# Side-chain substitutions in a minibinder against an FMN reductase-like protein

Our target is an NADPH-dependent FMN reductase-like domain-containing protein from Propionibacteriales: MTDTIVVISAGVGTPSSSLLLGEQLGKATQRVLAACKPVEVVSIELRTLATDLAHQLTTHVPSAALTEAYGTVGRAVGVIVVSPVFNASYSGLFKMFFDLMDEGVMAGRPVLLAATGGSARHSLVIATAMLPLFHYLKAAVTPTGVFAATADWGDSAGQLRSRIESAGREFAQLVAEHPGAPAHDEFGGDIDFADLLRGA

Our starting binder has 80 residues: GAERRRRENRALVAEVRRLLAEYARLGGDDDSPELQYALREFALYLRDGRMTPTRVFFFRALADFLRQMIDEGRAEQRRQ

In silico complex, binder last:
Amino acid sequence: MTDTIVVISAGVGTPSSSLLLGEQLGKATQRVLAACKPVEVVSIELRTLATDLAHQLTTHVPSAALTEAYGTVGRAVGVIVVSPVFNASYSGLFKMFFDLMDEGVMAGRPVLLAATGGSARHSLVIATAMLPLFHYLKAAVTPTGVFAATADWGDSAGQLRSRIESAGREFAQLVAEHPGAPAHDEFGGDIDFADLLRGA
Amino acid sequence: GAERRRRENRALVAEVRRLLAEYARLGGDDDSPELQYALREFALYLRDGRMTPTRVFFFRALADFLRQMIDEGRAEQRRQ
Repeated sequence: MTDTIVVISAGVGTPSSSLLLGEQLGKATQRVLAACKPVEVVSIELRTLATDLAHQLTTHVPSAALTEAYGTVGRAVGVIVVSPVFNASYSGLFKMFFDLMDEGVMAGRPVLLAATGGSARHSLVIATAMLPLFHYLKAAVTPTGVFAATADWGDSAGQLRSRIESAGREFAQLVAEHPGAPAHDEFGGDIDFADLLRGA
Repeated sequence: GAERRRRENRALVAEVRRLLAEYARLGGDDDSPELQYALREFALYLRDGRMTPTRVFFFRALADFLRQMIDEGRAEQRRQ
């Protein structure tokens, strides 16, 4: 079976800039990995799952469509996640997908974080909202996220293309290293409450 | 390995410092809660010197934000 990179897009429009960004990041990653192993890029558009997400969240009755989407993520060698910025955060649709995901599915899994919005003034959402979520999920987050503003698709496209290519190379390296490691620990060891309290 | 990582981290910190100075010179707005959060993390790093993967992500995001805002500010000045 060919390895899969999964793009999860929470874009609600048609056409969707979130999906476009995710697919470009996927292609950039695929291009680098092609020298080592064949990979395919598969996109999941959360807008097509919105009713299933709301229904499963409120009733706890599994959806076949959601079960298949989560299975696809669970088999992915890397995941690219893209949310539009709504109200200074990721979208509600984005959050619902991860709220219903089984514990441990993202643990150790390579993830590239991305977002879209009207202005680059919103670009810090990736660090302030998305990173804490995927840190909590124990994902192996690549060190660079990608934000695309509306202007990046027209008159100033060159800088976005460069960021996409750089992030794609970085993510391909993480994917090629295979995420066999346990959950990531950013402190070089757990903070022991007993040690902390003794220092006080 | 570790020496390359330390060199890259020093370069990142130096870049954020340069970008902050330029952003301030252009009259950049520092009132947004997201920017204040990132600035607070940077200030904490300057005090404790601990570069974690989370901080690397934050400082790269901050640098990208500042570059884009500086580019917008220079384009605005050219129009005046």

Let's look at the site. The target offers a largely helical stretch from Ala120 to Leu131, a loop from Val141 to Gly145, and nearby Leu113 and Glu170. The binder meets this surface with its second and third helices. Every structure and outcome here is a computed prediction, and none comes from an experiment. We compare each design with the parent sequence, meaning the best one up to that point.

Design 1. We begin with F57A, in the binder's third helix, and predicted affinity is far lower. Phe57 lies between the target's helical stretch and loop, touching Leu113, Ile126, Ala127, Leu131, Val141, Pro143, Thr144 and Gly145. With alanine, the binder cannot be placed reliably, probably because a methyl group leaves this mostly hydrophobic pocket unfilled.

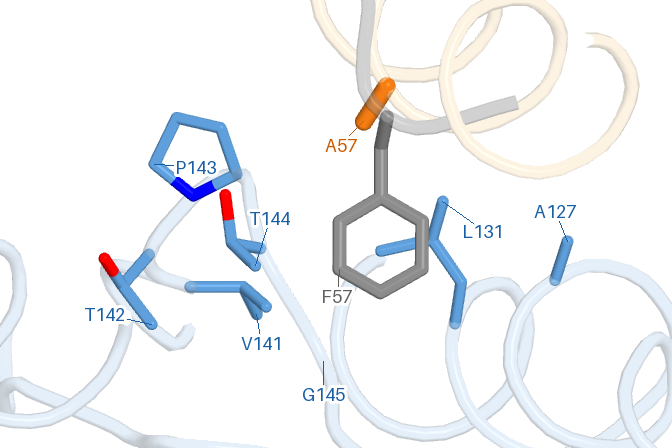
F57A near target Ala127, Leu131 and Val141 to Gly145, with the old side chain in gray, the new one in orange and target residues in blue. The close-ups each come from a single predicted structure, whose polar contacts are dashed; the text goes by what most predictions agree on, which may be fewer bonds.

Design 2. R60I/L62V, in the same helix, is expected to reduce affinity sharply. Binder Arg60 rests against target Pro143, hydrogen-bonds to Thr144 and forms a salt bridge with Glu170, whereas binder Leu62 only grazes target Leu124. The variant yields no dependable model of the complex. Isoleucine can make neither polar interaction, so R60I is the likelier cause, but we cannot separate the two substitutions.

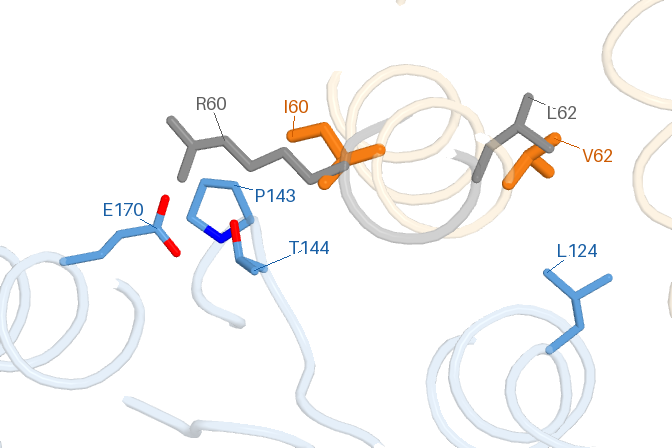
R60I/L62V with target Leu124, Pro143, Thr144 and Glu170.

Design 3. With D29R/D71A, predicted affinity is higher. Binder position 29, in a loop, makes no lasting contact as either residue. In the third helix, Ala71 gives up the hydrogen bond that Asp71 makes to target Gln159. The contacts do not explain the gain, and neither substitution can take the credit alone. Both enter the parent sequence.

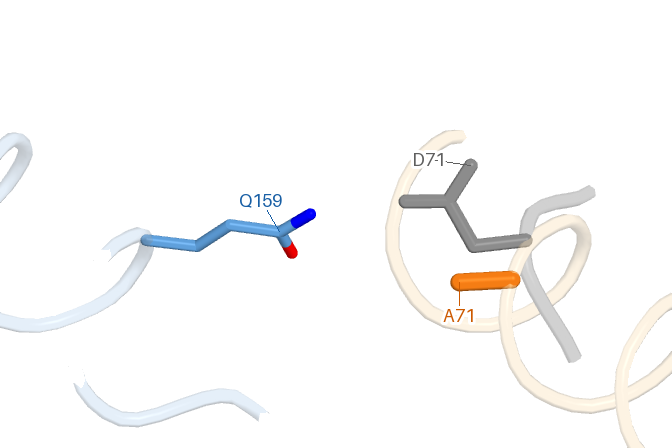
D71A beside target Gln159.

Design 4. A61I, in the third helix, gives much lower predicted affinity. Ala61 just brushes target Leu124 and Ala127, while isoleucine presses against both and reaches Ile126 and Gly145. Why would more contact hurt? Plausibly the surfaces already sit close here, and a bulky, branched side chain disturbs their fit. We keep alanine.

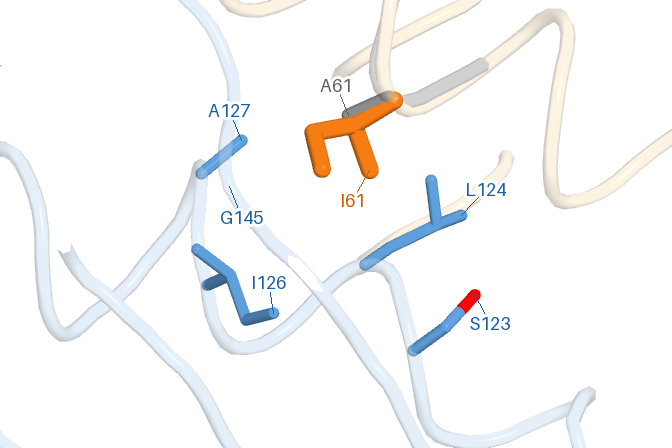
A61I among target Ser123, Leu124, Ile126, Ala127 and Gly145.

Design 5. Moving to the second helix, L35M is expected to reduce affinity greatly. Leucine and methionine both lie against target Leu124, and both are hydrophobic, so the contacts leave this drop unexplained. Leu35 stays.

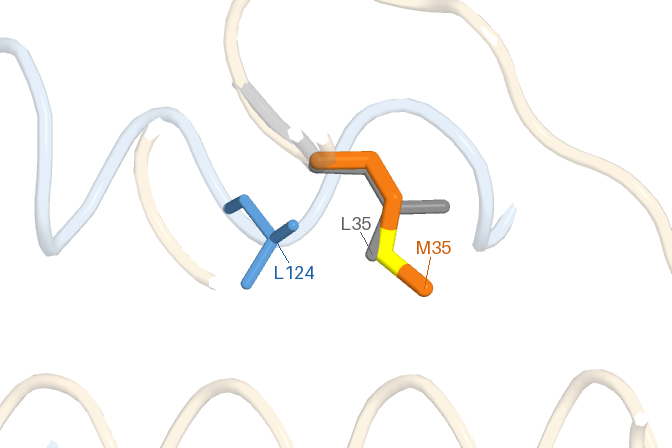
L35M next to target Leu124.

Design 6. F57A, now on the parent sequence carrying D29R/D71A, again makes predicted affinity far lower. Without the ring that spans from target Leu113 and Leu131 to the loop, no trustworthy binding arrangement emerges. The inherited substitutions evidently do not compensate.

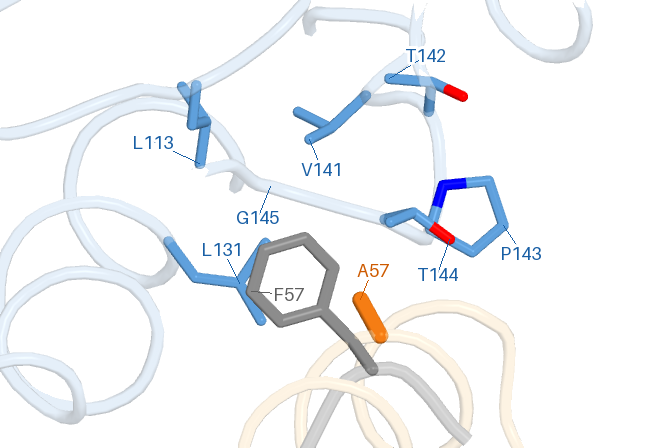
F57A with target Leu113, Leu131 and Val141 to Gly145.

Design 7. For F57Y, predicted affinity is much lower. Tyrosine keeps most of phenylalanine's partners and adds a hydrogen bond to the backbone of target Gly145, but it loses Leu113 and Val141. Binder Met69 also loses target Ala120. Accommodating the hydroxyl may shift the ring within its hydrophobic pocket, at a cost the new bond does not repay. We retain phenylalanine.

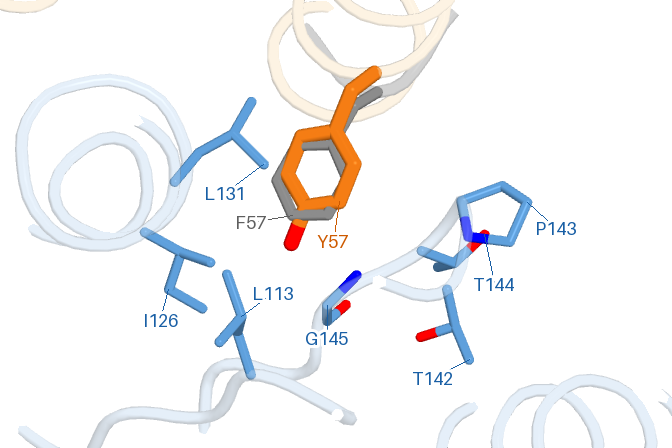
F57Y with target Leu113, Ile126, Leu131 and Thr142 to Gly145.

Design 8. A38V, in the second helix, is expected to enhance affinity. Alanine hardly reaches target Leu124, whereas valine sits firmly against it. Elsewhere, binder Glu34 loses contact with target Leu124, and binder Phe58 with target Thr128. Better hydrophobic cover of the leucine may outweigh those losses. Val38 joins the parent sequence.

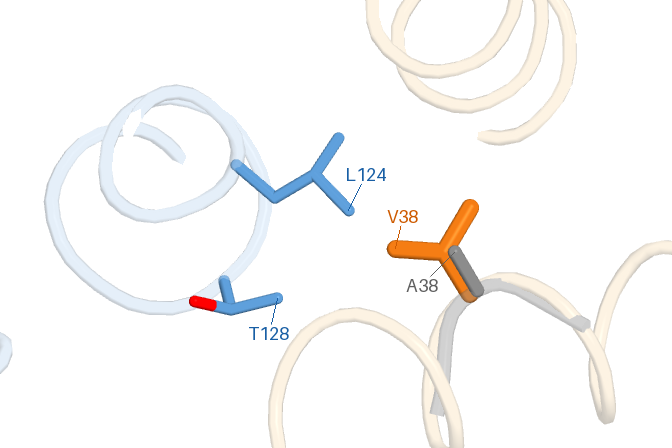
A38V near target Leu124 and Thr128, with the old binder superimposed on the new pose.

Design 9. Back in the third helix, Q68A yields higher predicted affinity. Gln68 leans on target Ala120, and alanine keeps only a glancing contact. One possible reading is that holding a flexible, polar side chain against a small nonpolar residue costs more than it returns. We carry Ala68 forward.

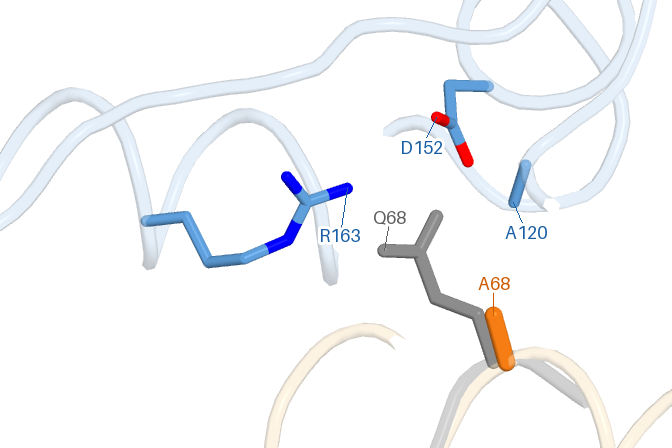
Q68A with target Ala120, Asp152 and Arg163.

Design 10. On this updated parent sequence, F57A is expected to reduce affinity severely. This time we have a modelled complex to inspect. Ala57 retains only target Leu131 and Pro143, and binder Val56 picks up a contact with that proline. These small side chains seem a poor replacement for the ring, and Phe57 stays.

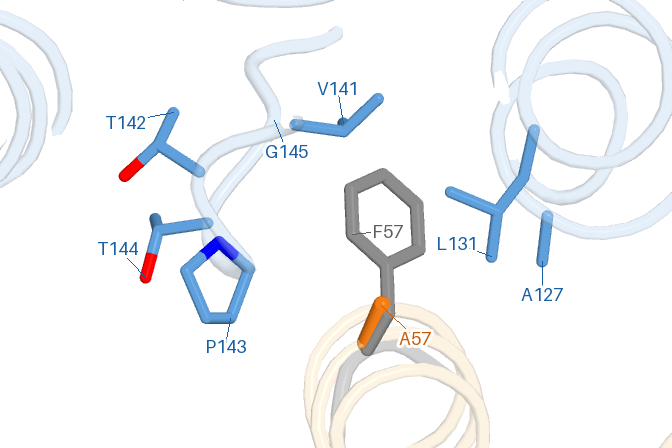
F57A beside target Ala127, Leu131 and Val141 to Gly145.

Design 11. P53A, early in the third helix, leaves predicted affinity about the same. Neither proline nor alanine engages the target consistently, so there is little at the interface to gain or lose. The parent sequence stands.

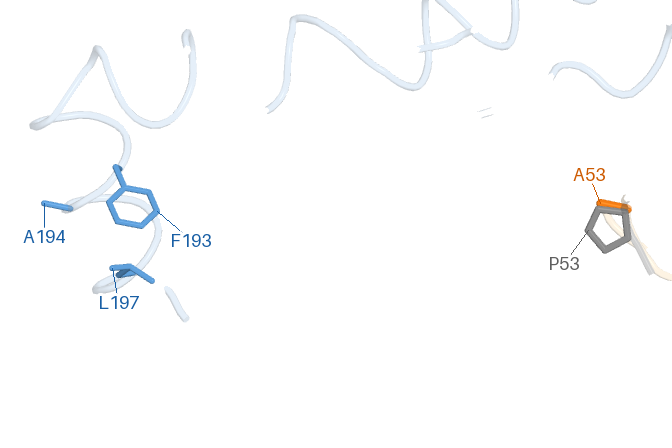
P53A with target Phe193, Ala194 and Leu197.

Design 12. With P53S, predicted affinity is essentially unchanged. Serine offers a hydroxyl but, like proline, finds no regular partner on the target. We keep Pro53.

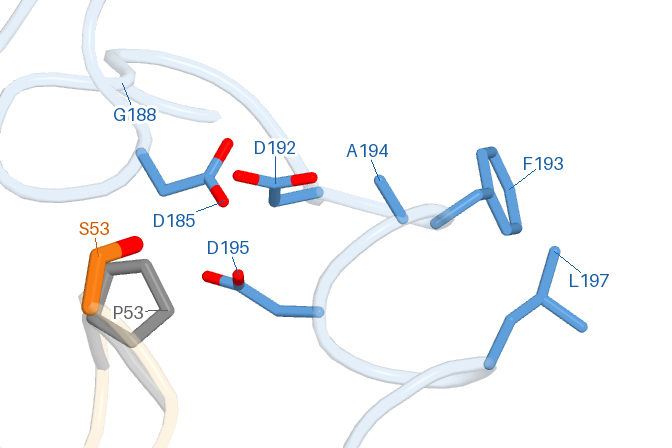
P53S with target residues including Asp192, Phe193, Ala194 and Leu197.

Design 13. V38L, in the second helix, is expected to preserve affinity. Leucine keeps the contact with target Leu124 and extends to Ala127. Meanwhile, binder Tyr37 loses target Thr128, and binder Phe57 loses target Val141. The gain and losses may cancel, and Val38 remains.

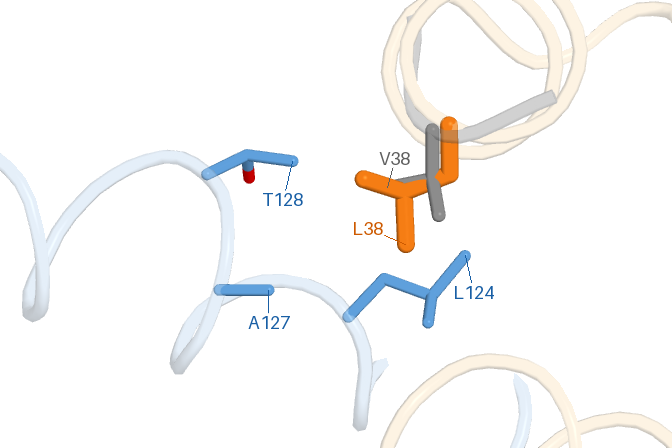
V38L beside target Leu124, Ala127 and Thr128.

Design 14. R5E/F65Y gives a predicted affinity similar to that of the parent sequence. The charge reversal falls in the first helix, where neither residue holds a target contact. In the third helix, Tyr65 lies against target Arg121 and Leu124 just as Phe65 does, suggesting room for a hydroxyl here. Neither substitution is kept.

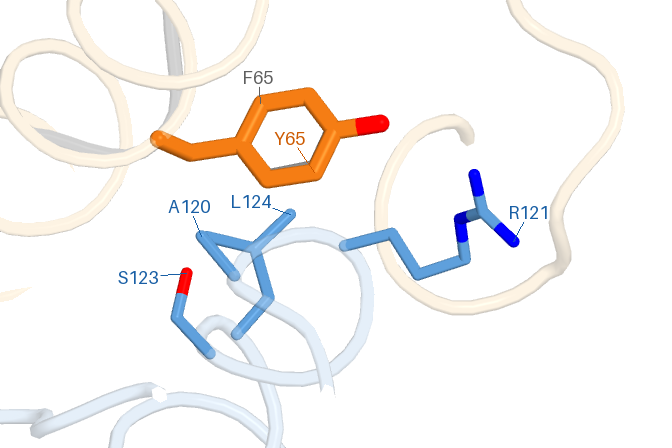
F65Y with target Ala120, Arg121, Ser123 and Leu124.

Design 15. After M69L, in the third helix, predicted affinity holds steady. Methionine touches target Ala120 and Arg121, while the shorter leucine touches only Arg121. Binder Phe57 also loses target Val141. Those contacts appear dispensable in this setting, but nothing is gained, so Met69 stays.

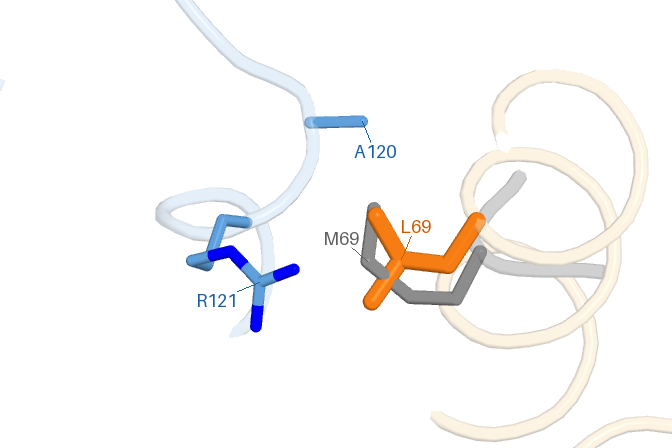
M69L next to target Ala120 and Arg121.

Design 16. R5E/P53E is expected to have little effect on affinity. These positions, in the first and third helices, have no persistent target contact before or after, which may be why the added negative charge is tolerated. The parent sequence is unchanged.

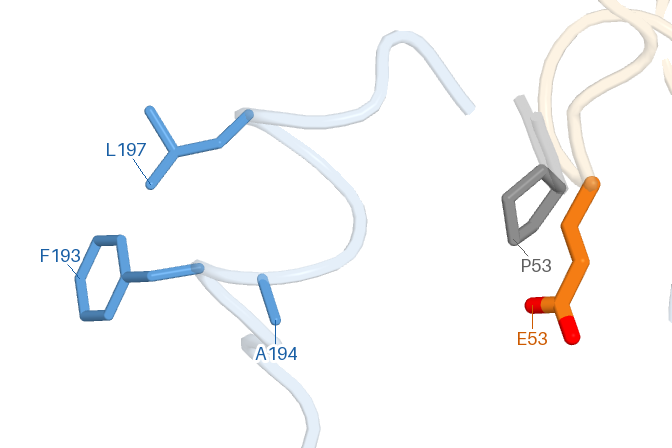
P53E with target Phe193, Ala194 and Leu197.

Design 17. For L35Y/F58L, predicted affinity is about level with the parent sequence. In the second helix, Tyr35 keeps leucine's contact with target Leu124. In the third, Leu58 retains target Ala127 but loses Leu131, and binder Asp30 gains a salt bridge with target Arg121. These effects may offset one another, so we cannot call either substitution neutral alone. Neither is carried forward.

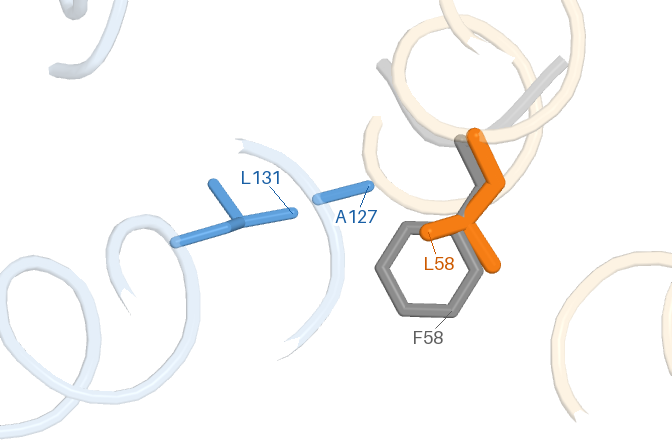
F58L beside target Ala127 and Leu131.

The best of the series is design 9, which carries D29R/A38V/Q68A/D71A. Its predicted affinity is far higher than that of the starting binder, and its interface is modelled with confidence. Here is its sequence: GAERRRRENRALVAEVRRLLAEYARLGGRDDSPELQYVLREFALYLRDGRMTPTRVFFFRALADFLRAMIAEGRAEQRRQ

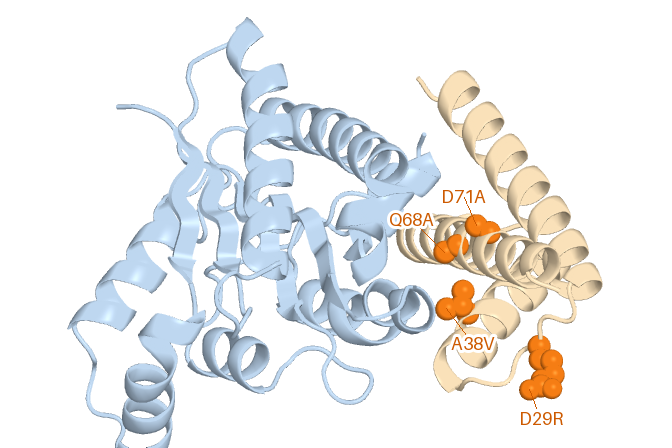
The whole final complex, with the target in pale blue, the binder in pale orange and the side chains of D29R/A38V/Q68A/D71A as orange spheres.

So what does this target want from a binder? Above all, the predictions favor phenylalanine at binder position 57, filling the pocket between the target's helical stretch and loop. They also support arginine at 60, reaching target Thr144 and Glu170, although that evidence comes from a paired substitution. Around target Leu124, they favor hydrophobic cover from the binder: leucine at 35, valine or leucine at 38, and a small alanine at 61, with either phenylalanine or tyrosine accepted at 65.

Binder Glu34 and Tyr37 meet target Thr128, while Phe58 and Met69 complete the hydrophobic face. Leucine is tolerated at 69, and at 58 when paired with Tyr35. The predictions prefer alanine to glutamine at 68 and favor Arg29 and Ala71 as a pair, while the changes tried at 5 and 53 matter little. They argue against alanine or tyrosine at 57, isoleucine at 61, methionine at 35 and the R60I/L62V combination. On this surface, an extra contact or hydrogen bond is no guarantee of higher predicted affinity.